Editing an antibody Fv against a Methanolobus peptidyl-tRNA hydrolase

The target, peptidyl-tRNA hydrolase from Methanolobus: MKDMWEYKQVIVIPEDVEMSPGKLGVQVAHASITPILKNLNRFDEIKEWFDDGKQQKKVVLKIKNRSKLLNFRDKATDEGYICEVIRDAGRTEVEPGTITALGFFPMKSEDIDKLTKKLSLFS

The starting Fv: VH: QVQLVQSGPEVKKPGASVKVSCKASGYDISKYALSWVRQAPGQGLEWLGWILQWVRLTNYAQKFQGRVTMTTDTSTSTASMELRSLRSDDTAVYYCARPIAYPTVTSSSNNDEWSAPWGQGTLVTVSS VL: DIQMTQSPVSLSASVGDRVTITCRASQSIDYDLNWYQQKPGRAPKLLIYYASRLATGGPSRFSGRGSETEFSLTISSLQPEDFATYYCQQFDFLSSTFGQGTKLEIK

Structure prediction before any mutation:
């Protein structure tokens, strides 16, 4: 039985950006922490995801390209979701300002699933 | 009903310190950030920083690092901002303000948490 | 350092006019932009948050648009109580910067 009340954080990666495994790991880390740092006043929600016995569940999904990722960000924003676009600073193997990830603030699985159910896991 | 009520006007000499207080009612000051913003006569708004008690963090604008201290006292529901080594160009109205924590898909539209109250302002005058 | 530039610095308009004030960020701030109204001798009042969302109790004639670096505030039909100074603000708990303000005066 799926725990639809379990808090999770969704991160979305565009497939048209070539990243080494190390680079991808760093971008996922940025996508995870940035929404938290920008919403520190949401104490109770962070605790439900982070607290003892909670494992900061994360799910990394994929989307075809950066254009679709930005359209998805705009849809999510219009529907009242909190998310942050991650752009590379240009000190790596991609151009400066390249969109590398979209990170959501953690929330109940039932709420984020409504938005992300058609996206596939990043395998 | 969320309100922020500040202490009265202050007149100080250069080199002194000032402490402006901000009493919150209608919410738990430990769960929400409180920002301080000032406005010199005829000028725009200038952000000084914020304090957030539940993470025990302060975040000061670089211009004020080393001169400003922000604190809270949860037992009296009061925040304070102290500015040290005052100069004439520190003459301004000082405001406390709670930043908006805007609603999400999971939030009640009528929740007090989505308001962004400001204190009435405290005039601090620095003159010789 | 994020810089916020408002345009125009001041403008004159008549009751009933449609007015638009713009705010440009020096780098992308996504939707992290608020608009405030300030009347003389008063504290600022939040009008728009998250670029386009009207604050509780705000008049529906105010609307915000934009994302990334380009933002605007529009008043669809100016009322006498709308003559004030308007500020945009970038804010995200990491930093905050106000625009320099736009003074809206009666013509």
């Amino acid at each position: 039985m799926k725990d639809m009340w379990e808090y999770k954080q969704v991160i979305v990666i565009p497939e048209d950006v070539e990243m080494s495994p190390g680079k991808l790991g760093v971008q996922v880390a940025h996508a995870s922490i940035t929404p938290i740092l920008k919403n520190l006043n949401r104490f109770d929600e962070i605790k439900e995801w982070f607290d003892d016995g909670k494992q900061q569940k994360k799910v990394v999904l994929k989307i075809k390209n950066r254009s679709k990722l930005l359209n998805f960000r705009d849809k999510a924003t219009d529907e009242g979701y909190i998310c942050e676009v991650i752009r590379d600073a240009g000190r790596t193997e991609v151009e400066p300002g390249t969109i590398t990830a979209l990170g959501f603030f953690p929330m109940k699985s039932e709420d984020i699933d409504k938005l992300t159910k058609k996206l596939s896991l990043f395998s | 009903q969320v309100q922020l009520v500040q202490s009265g006007p202050e007149v100080k000499k250069p080199g002194a310190s000032v402490k402006v207080s901000c009493k919150a009612s209608g919410y738990d000051i430990s769960k929400y950030a409180l920002s301080w913003v000032r406005q010199a006569p005829g000028q725009g708004l200038e952000w000084l920083g914020w304090i957030l008690q539940w993470v025990r963090l302060t975040n000061y604008a670089q211009k004020f690092q080393g001169r400003v201290t922000m604190t809270t006292d949860t037992s009296t529901s009061t925040a304070s901002m102290e500015l040290r080594s005052l100069r004439s160009d520190d003459t301004a109205v000082y405001y406390c303000a709670r930043p908006i924590a805007y609603p999400t898909v999971t939030s009640s539209s009528n929740n007090d948490e989505w308001s962004a109250p400001w204190g009435q302002g405290t005039l601090v005058t620095v003159s010789s | 350092d994020i810089q916020m530039t408002q345009s125009p610095v001041s403008l004159s308009a008549s009751v009933g006019d449609r007015v638009t004030i713009t705010c440009r960020a020096s780098q992308s701030i996504d939707y992290d932009l608020n608009w405030y109204q300030q009347k003389p001798g008063r504290a600022p009042k939040l009008l728009i948050y998250y670029a386009s969302r009207l604050a509780t109790g705000g008049p529906s004639r105010f609307s915000g648009r934009g994302s990334e670096t380009e933002f605007s505030l529009t008043i669809s039909s100016l009322q006498p109580e709308d003559f004030a100074t308007y500020y945009c603000q970038q804010f995200d708990f990491l930093s905050s910067t106000f625009g320099q303000g736009t003074k809206l005066e009666i013509k």

All structures and binding effects here were computed, not measured. Binder residues carry HC or LC for the heavy or light chain, and residues without a prefix belong to the target. Numbering is sequential along each chain and follows no antibody scheme.

One side of the site ran from a helix ending in Leu37, Lys38 and Asn39, through a loop of Leu40, Asn41 and Arg42, into a helix bearing Phe43 and Asp44. The other held a helix with Arg73, Asp74 and Thr77, the Gly80 to Ile82 loop and a strand from Cys83 to Arg87, with Asp111 nearby. At the start, CDR-H2 lay against Leu40 and Phe43, while CDR-H3 reached Arg42, the Gly80 loop and Asp111. CDR-L3 covered Lys38, and CDR-L1 and CDR-L2 met the Arg73 helix. Each trial was compared with the working design, meaning the best one up to that point.

Trial 1 installed LC F93H in CDR-L3, and the result was predicted to be an equivalent binder. LC Phe93 had packed against Lys38 and Asn41. The smaller, more polar histidine instead rested on Leu37 and hydrogen bonded to its backbone, while LC Asp92 stopped packing on Lys38. The new contacts seem to have roughly paid for the old ones, and the edit was not kept.

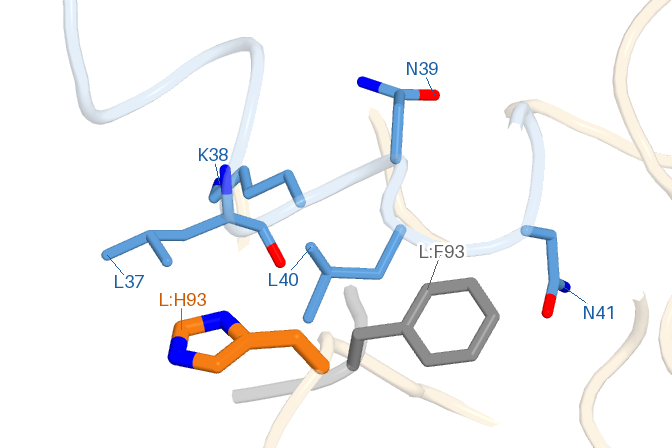
LC F93H beside target Leu37 to Asn41, with the old side chain in gray, the new one in orange and target residues in blue. Throughout, dashed lines are the polar contacts of just the one model drawn; the text goes by what most predictions agree on, which may be fewer bonds.

Trial 2 combined HC L52P, HC S107Y and LC D32N, and with these in place the target was predicted to be engaged far worse than by the working design. HC Leu52 had packed on Leu40, HC Ser107 had only grazed Arg42, and LC Asp32 had formed a salt bridge with Lys38 while sitting near the like-charged Glu84. The variant could not be placed reliably on the target, so its contacts are unknown. Proline could have distorted CDR-H2, tyrosine could have crowded Arg42, and asparagine gave up the charge that paired with Lys38. No single edit can be blamed, and all three were dropped.

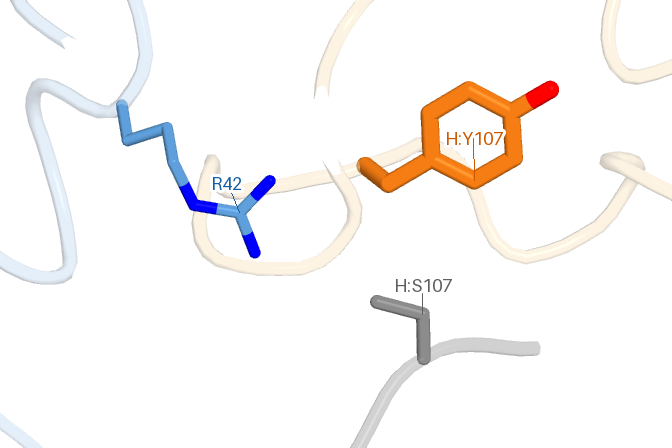
HC S107Y near target Arg42, with the variant laid onto the earlier design's pose.

In trial 3, the HC Y32H edit in CDR-H1 left predicted affinity about where it was. Tyrosine and histidine both did no more than brush Asn41, so this peripheral position probably had little to gain or lose from a change of ring. The starting sequence remained the working design.

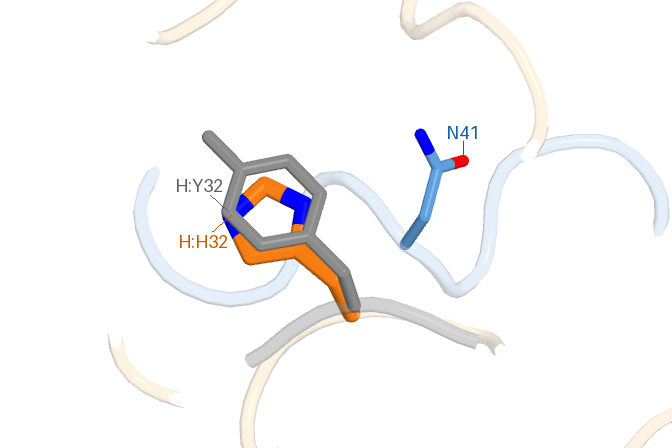
HC Y32H next to target Asn41.

Trial 4 assessed HC W54Y in CDR-H2, and its computed binding was on par with that of the working design. HC Trp54 had hydrogen bonded to the backbone of Leu40 and packed on Phe43 and Ile46. Tyrosine kept Phe43 but traded the others for packing and a hydrogen bond with Asp44, whose carboxylate is a natural partner for a phenolic hydroxyl. HC Val55 also settled against Phe43, and LC Leu94 against Leu37. The exchange came out about even and was not adopted.

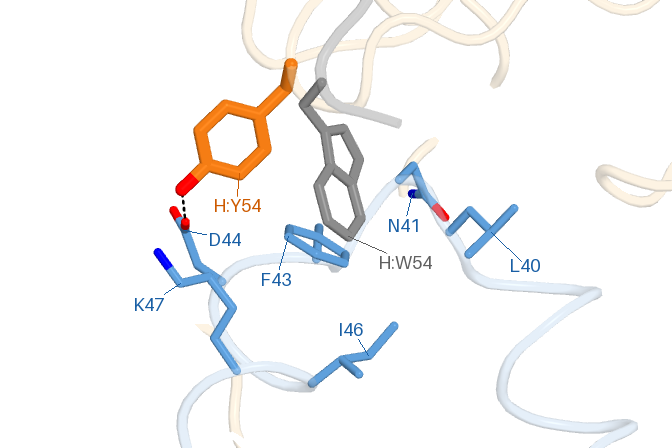
HC W54Y among target Leu40, Phe43, Asp44 and Ile46.

Trial 5 installed LC D92E, giving what was modelled as an equally good binder. LC Asp92 had packed against Lys38 and formed a salt bridge with it. Glutamate has the same charge on a longer arm, yet it found no lasting contact, and the framework residue LC Glu68 lost its salt bridge to Arg73 as well. That these losses cost so little suggests neither ion pair was essential, as is common where water competes for charged groups. The aspartate stayed.

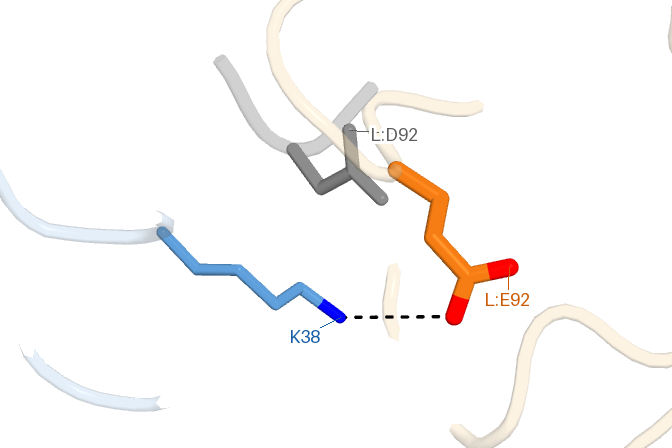
LC D92E beside target Lys38.

With LC F93M in place in trial 6, the target was predicted to be engaged better than by the working design. Where phenylalanine had touched Lys38 and Asn41, methionine lay along the whole stretch of Lys38, Asn39, Leu40 and Asn41, and its backbone hydrogen bonded to that of Lys38. LC Leu94 gained packing on Leu37, although HC Tyr102 lost its packing on Ile82. A flexible, unbranched side chain may follow this turn out of the helix more closely than a rigid ring can. This variant became the working design.

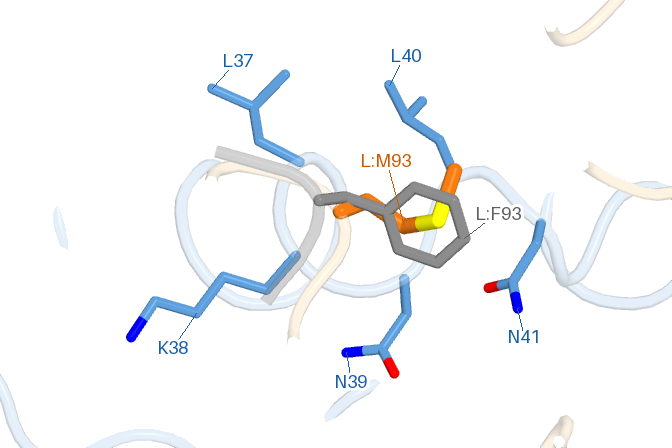
LC F93M along target Leu37 to Asn41.

In trial 7, LC S28G in CDR-L1 had essentially no effect on predicted affinity. The serine had only skimmed Arg87, and glycine made no persistent contact. Farther away, HC Val105 gained packing on Gly80 and HC Lys31 lost its salt bridge with Asp44. The serine apparently contributed little, but removing it brought no benefit either, so it was left in.

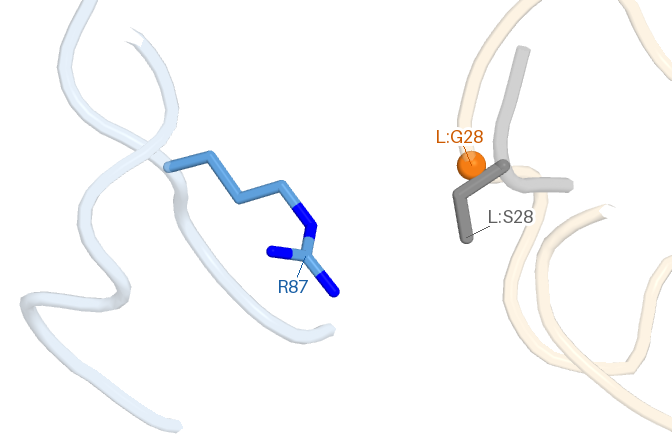
LC S28G near target Arg87.

Trial 8 examined LC M93S, whose modelled binding was weaker than that of the working design. Serine held neither methionine's packing from Lys38 to Asn41 nor its backbone hydrogen bond. LC Leu94 also came off Lys38, and a new hydrogen bond from the LC Asp92 backbone to Lys38 did not make up the difference. Serine was probably too short to cover this surface, which phenylalanine, histidine and methionine had each reached in some way. Methionine was retained.

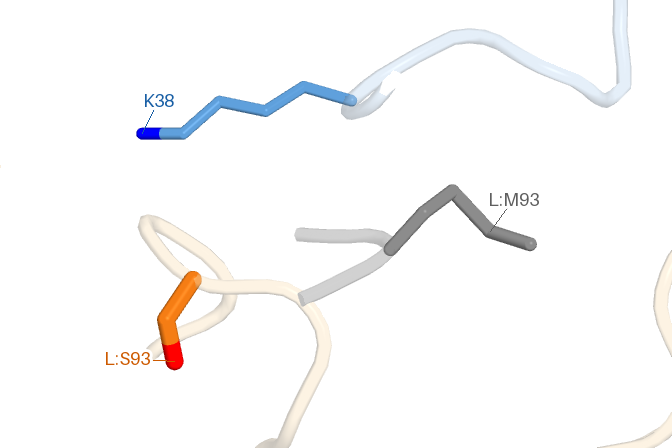
LC M93S at target Lys38, with the old binder laid onto the new pose.

Trial 9 installed HC W54Y again, now alongside LC Met93, and the variant was predicted to be a superior binder. The local exchange matched trial 4: the Leu40 backbone hydrogen bond and Ile46 packing went, Phe43 packing stayed, and tyrosine packed on and hydrogen bonded to Asp44. These contacts do not explain why the edit helped only this time. LC Met93 touched the same Leu40 loop, so the two positions may have influenced each other, and a neutral edit can evidently be worth retesting once the interface has changed. HC Tyr54 joined the working design.

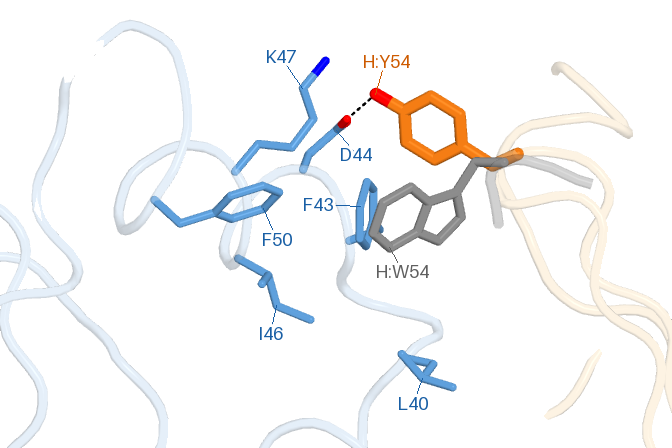
HC W54Y with target Leu40, Phe43, Asp44, Ile46 and Lys47.

Trial 10 brought together HC A101Q, HC T106S and LC D32Y, and the target was predicted to be engaged better than by the working design. In CDR-H3, HC Ala101 had scarcely reached Asn41 and Arg42, whereas the longer glutamine packed on Asn41 and hydrogen bonded to its backbone. HC Thr106 had packed on Asp111, and serine instead hydrogen bonded to Asp111 and the Lys108 backbone. In CDR-L1, LC Asp32 by now had only its unfavorable proximity to Glu84. Tyrosine removed that charge, packed on Lys38 and hydrogen bonded to Asn39 and Glu84.

Around these edits, LC Tyr50 gained packing on Ile82 and a hydrogen bond to the Cys83 backbone, and LC Arg53 came to rest on Gly80. The salt bridges from LC Asp30 to Arg73 and from LC Asp92 to Lys38 were lost. Neutral hydrogen bonds and closer packing appear to have outweighed those ion pairs, though the gain cannot be assigned to any one edit. All three were carried forward.

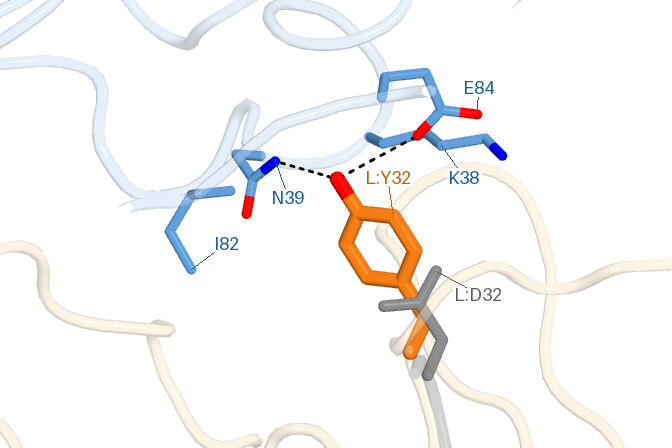
LC D32Y among target Lys38, Asn39, Ile82 and Glu84.

In trial 11, LC M93Y severely compromised predicted affinity. Tyrosine nonetheless kept methionine's packing from Lys38 to Asn41 and the backbone hydrogen bond with Lys38. Elsewhere, HC Ser106 lost its bond to the Lys108 backbone, LC Tyr50 left Ile82, and HC Gln101 shifted its hydrogen bond from the backbone of Asn41 to the side chain. HC Thr104 gained a bond to Arg42, and LC Asp92 regained its salt bridge with Lys38. The contacts do not account for so large a drop, although the bulkier ring may have strained the fit of neighboring loops. The edit was rejected.

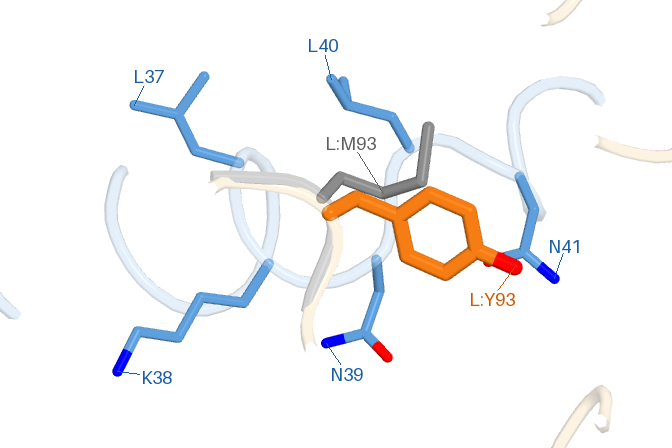
LC M93Y against target Leu37 to Asn41.

Trial 12 looked at HC S106R, and its computed binding was weaker than that of the working design. Arginine might seem a good match for Asp111, but it made only glancing contact and gave up serine's hydrogen bonds to that residue and the Lys108 backbone. HC Gln101, HC Val105 and LC Tyr50 lost packing on Asn41, Gly80 and Ile82 respectively, while LC Arg53 gained a bond to the Asp78 backbone. Since threonine and serine had both sat against Asp111, the spot probably suited a short side chain. Serine stayed.

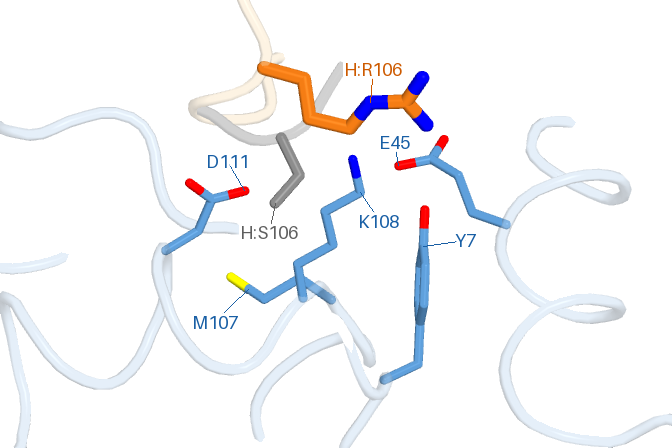
HC S106R near target Met107, Lys108 and Asp111.

Trial 13 installed LC D30Y in CDR-L1, producing what was predicted to be an inferior binder. LC Asp30 had hydrogen bonded to the Val85 backbone while lying close to the like-charged Glu84. Tyrosine removed that repulsion, packed on Arg73, Cys83, Glu84 and Val85, and hydrogen bonded to the Cys83 backbone. That looks like a richer interface, so the contacts alone do not explain the loss. An acid may have been useful near Arg73, or the ring may have fitted awkwardly against the strand. The aspartate was kept.

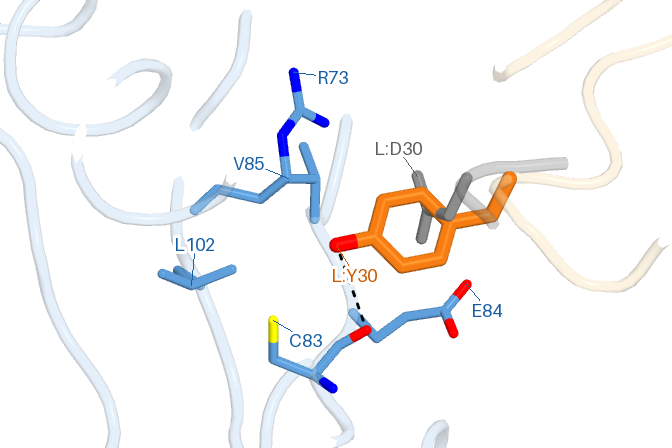
LC D30Y against target Arg73, Cys83, Glu84 and Val85.

With LC R53Y in CDR-L2 in trial 14, the target was predicted to be engaged about as well as by the working design. Arginine had hydrogen bonded to the backbones of Thr77 and Tyr81 and packed on Gly80. Tyrosine bonded to the backbones of Thr77, Asp78 and Gly80, while HC Gln101 lost packing on Asn41 and LC Tyr50 lost its bond to Cys83. The backbone exposed at this helix end seemed to accept either polar side chain, with no need for a positive charge. The working design was unchanged.

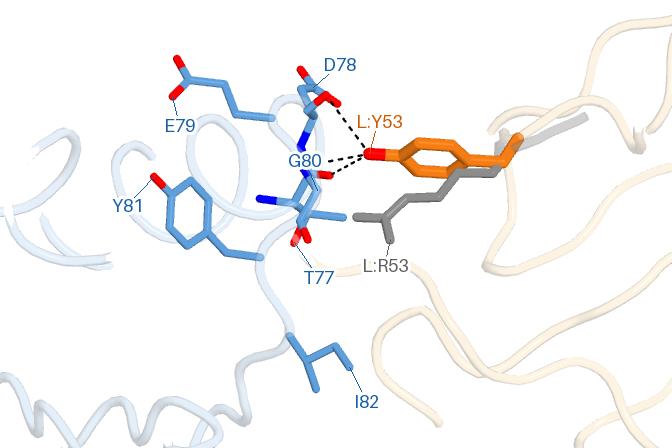
LC R53Y over target Thr77 to Ile82.

In trial 15, LC D30E preserved predicted affinity. The longer acid gave up the Val85 backbone hydrogen bond, escaped the neighborhood of Glu84 and formed a salt bridge with Arg73, while LC Tyr50 lost its bond to the Cys83 backbone. With the two acids performing alike and tyrosine worse, a negative charge or a slimmer side chain was probably what this position preferred. The edit was not adopted.

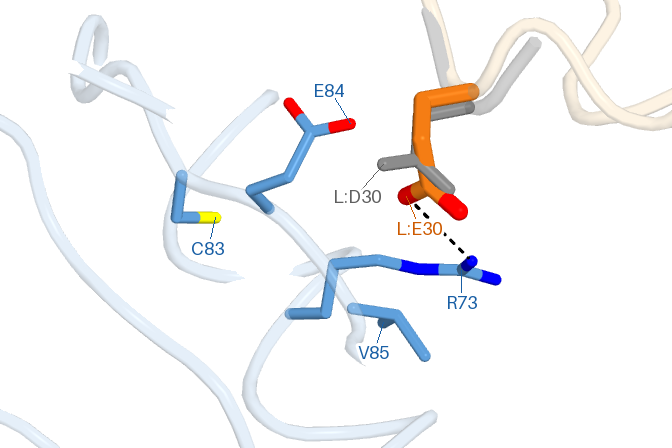
LC D30E near target Arg73, Glu84 and Val85.

The best design overall was the one from trial 10, carrying HC W54Y, HC A101Q, HC T106S, LC D32Y and LC F93M. It was predicted to bind far better than the starting Fv, and its interface was modelled with confidence.

Its sequence: VH: QVQLVQSGPEVKKPGASVKVSCKASGYDISKYALSWVRQAPGQGLEWLGWILQYVRLTNYAQKFQGRVTMTTDTSTSTASMELRSLRSDDTAVYYCARPIQYPTVSSSSNNDEWSAPWGQGTLVTVSS VL: DIQMTQSPVSLSASVGDRVTITCRASQSIDYYLNWYQQKPGRAPKLLIYYASRLATGGPSRFSGRGSETEFSLTISSLQPEDFATYYCQQFDMLSSTFGQGTKLEIK

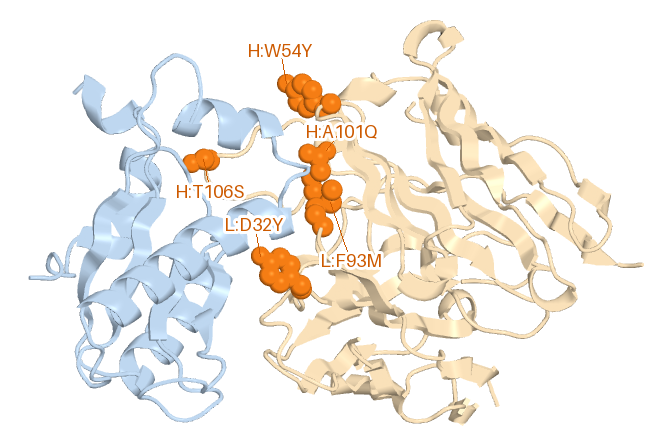
The whole final complex, with the target in pale blue, the binder in pale orange and side chains that differ from the start as orange spheres.

The predictions favored close coverage of the target from Leu37 to Asp44. That meant a flexible, hydrophobic methionine at LC 93 along Lys38 to Asn41, with LC Leu94 on Leu37 and Lys38, and HC Leu52 on Leu40. Once the methionine was present, they favored tyrosine at HC 54, packing on Phe43 and hydrogen bonding to Asp44. As a group, they also favored neutral polar side chains: glutamine at HC 101 for Asn41, serine at HC 106 for Lys108 and Asp111, and tyrosine at LC 32 between Lys38 and Glu84.

Across the rest of the site, the favored design held the Gly80 loop with HC Thr104 and HC Val105, and the Thr77 region with LC Tyr31, LC Tyr50 and a hydrogen bond donor at LC 53. Either acid suited LC 30. The predictions argued against serine or tyrosine at LC 93, arginine at HC 106, tyrosine at LC 30, and the combination of HC L52P, HC S107Y and LC D32N. Overall, they favored side chains sized to the local surface and able to reach the target's backbone, while individual salt bridges often proved expendable.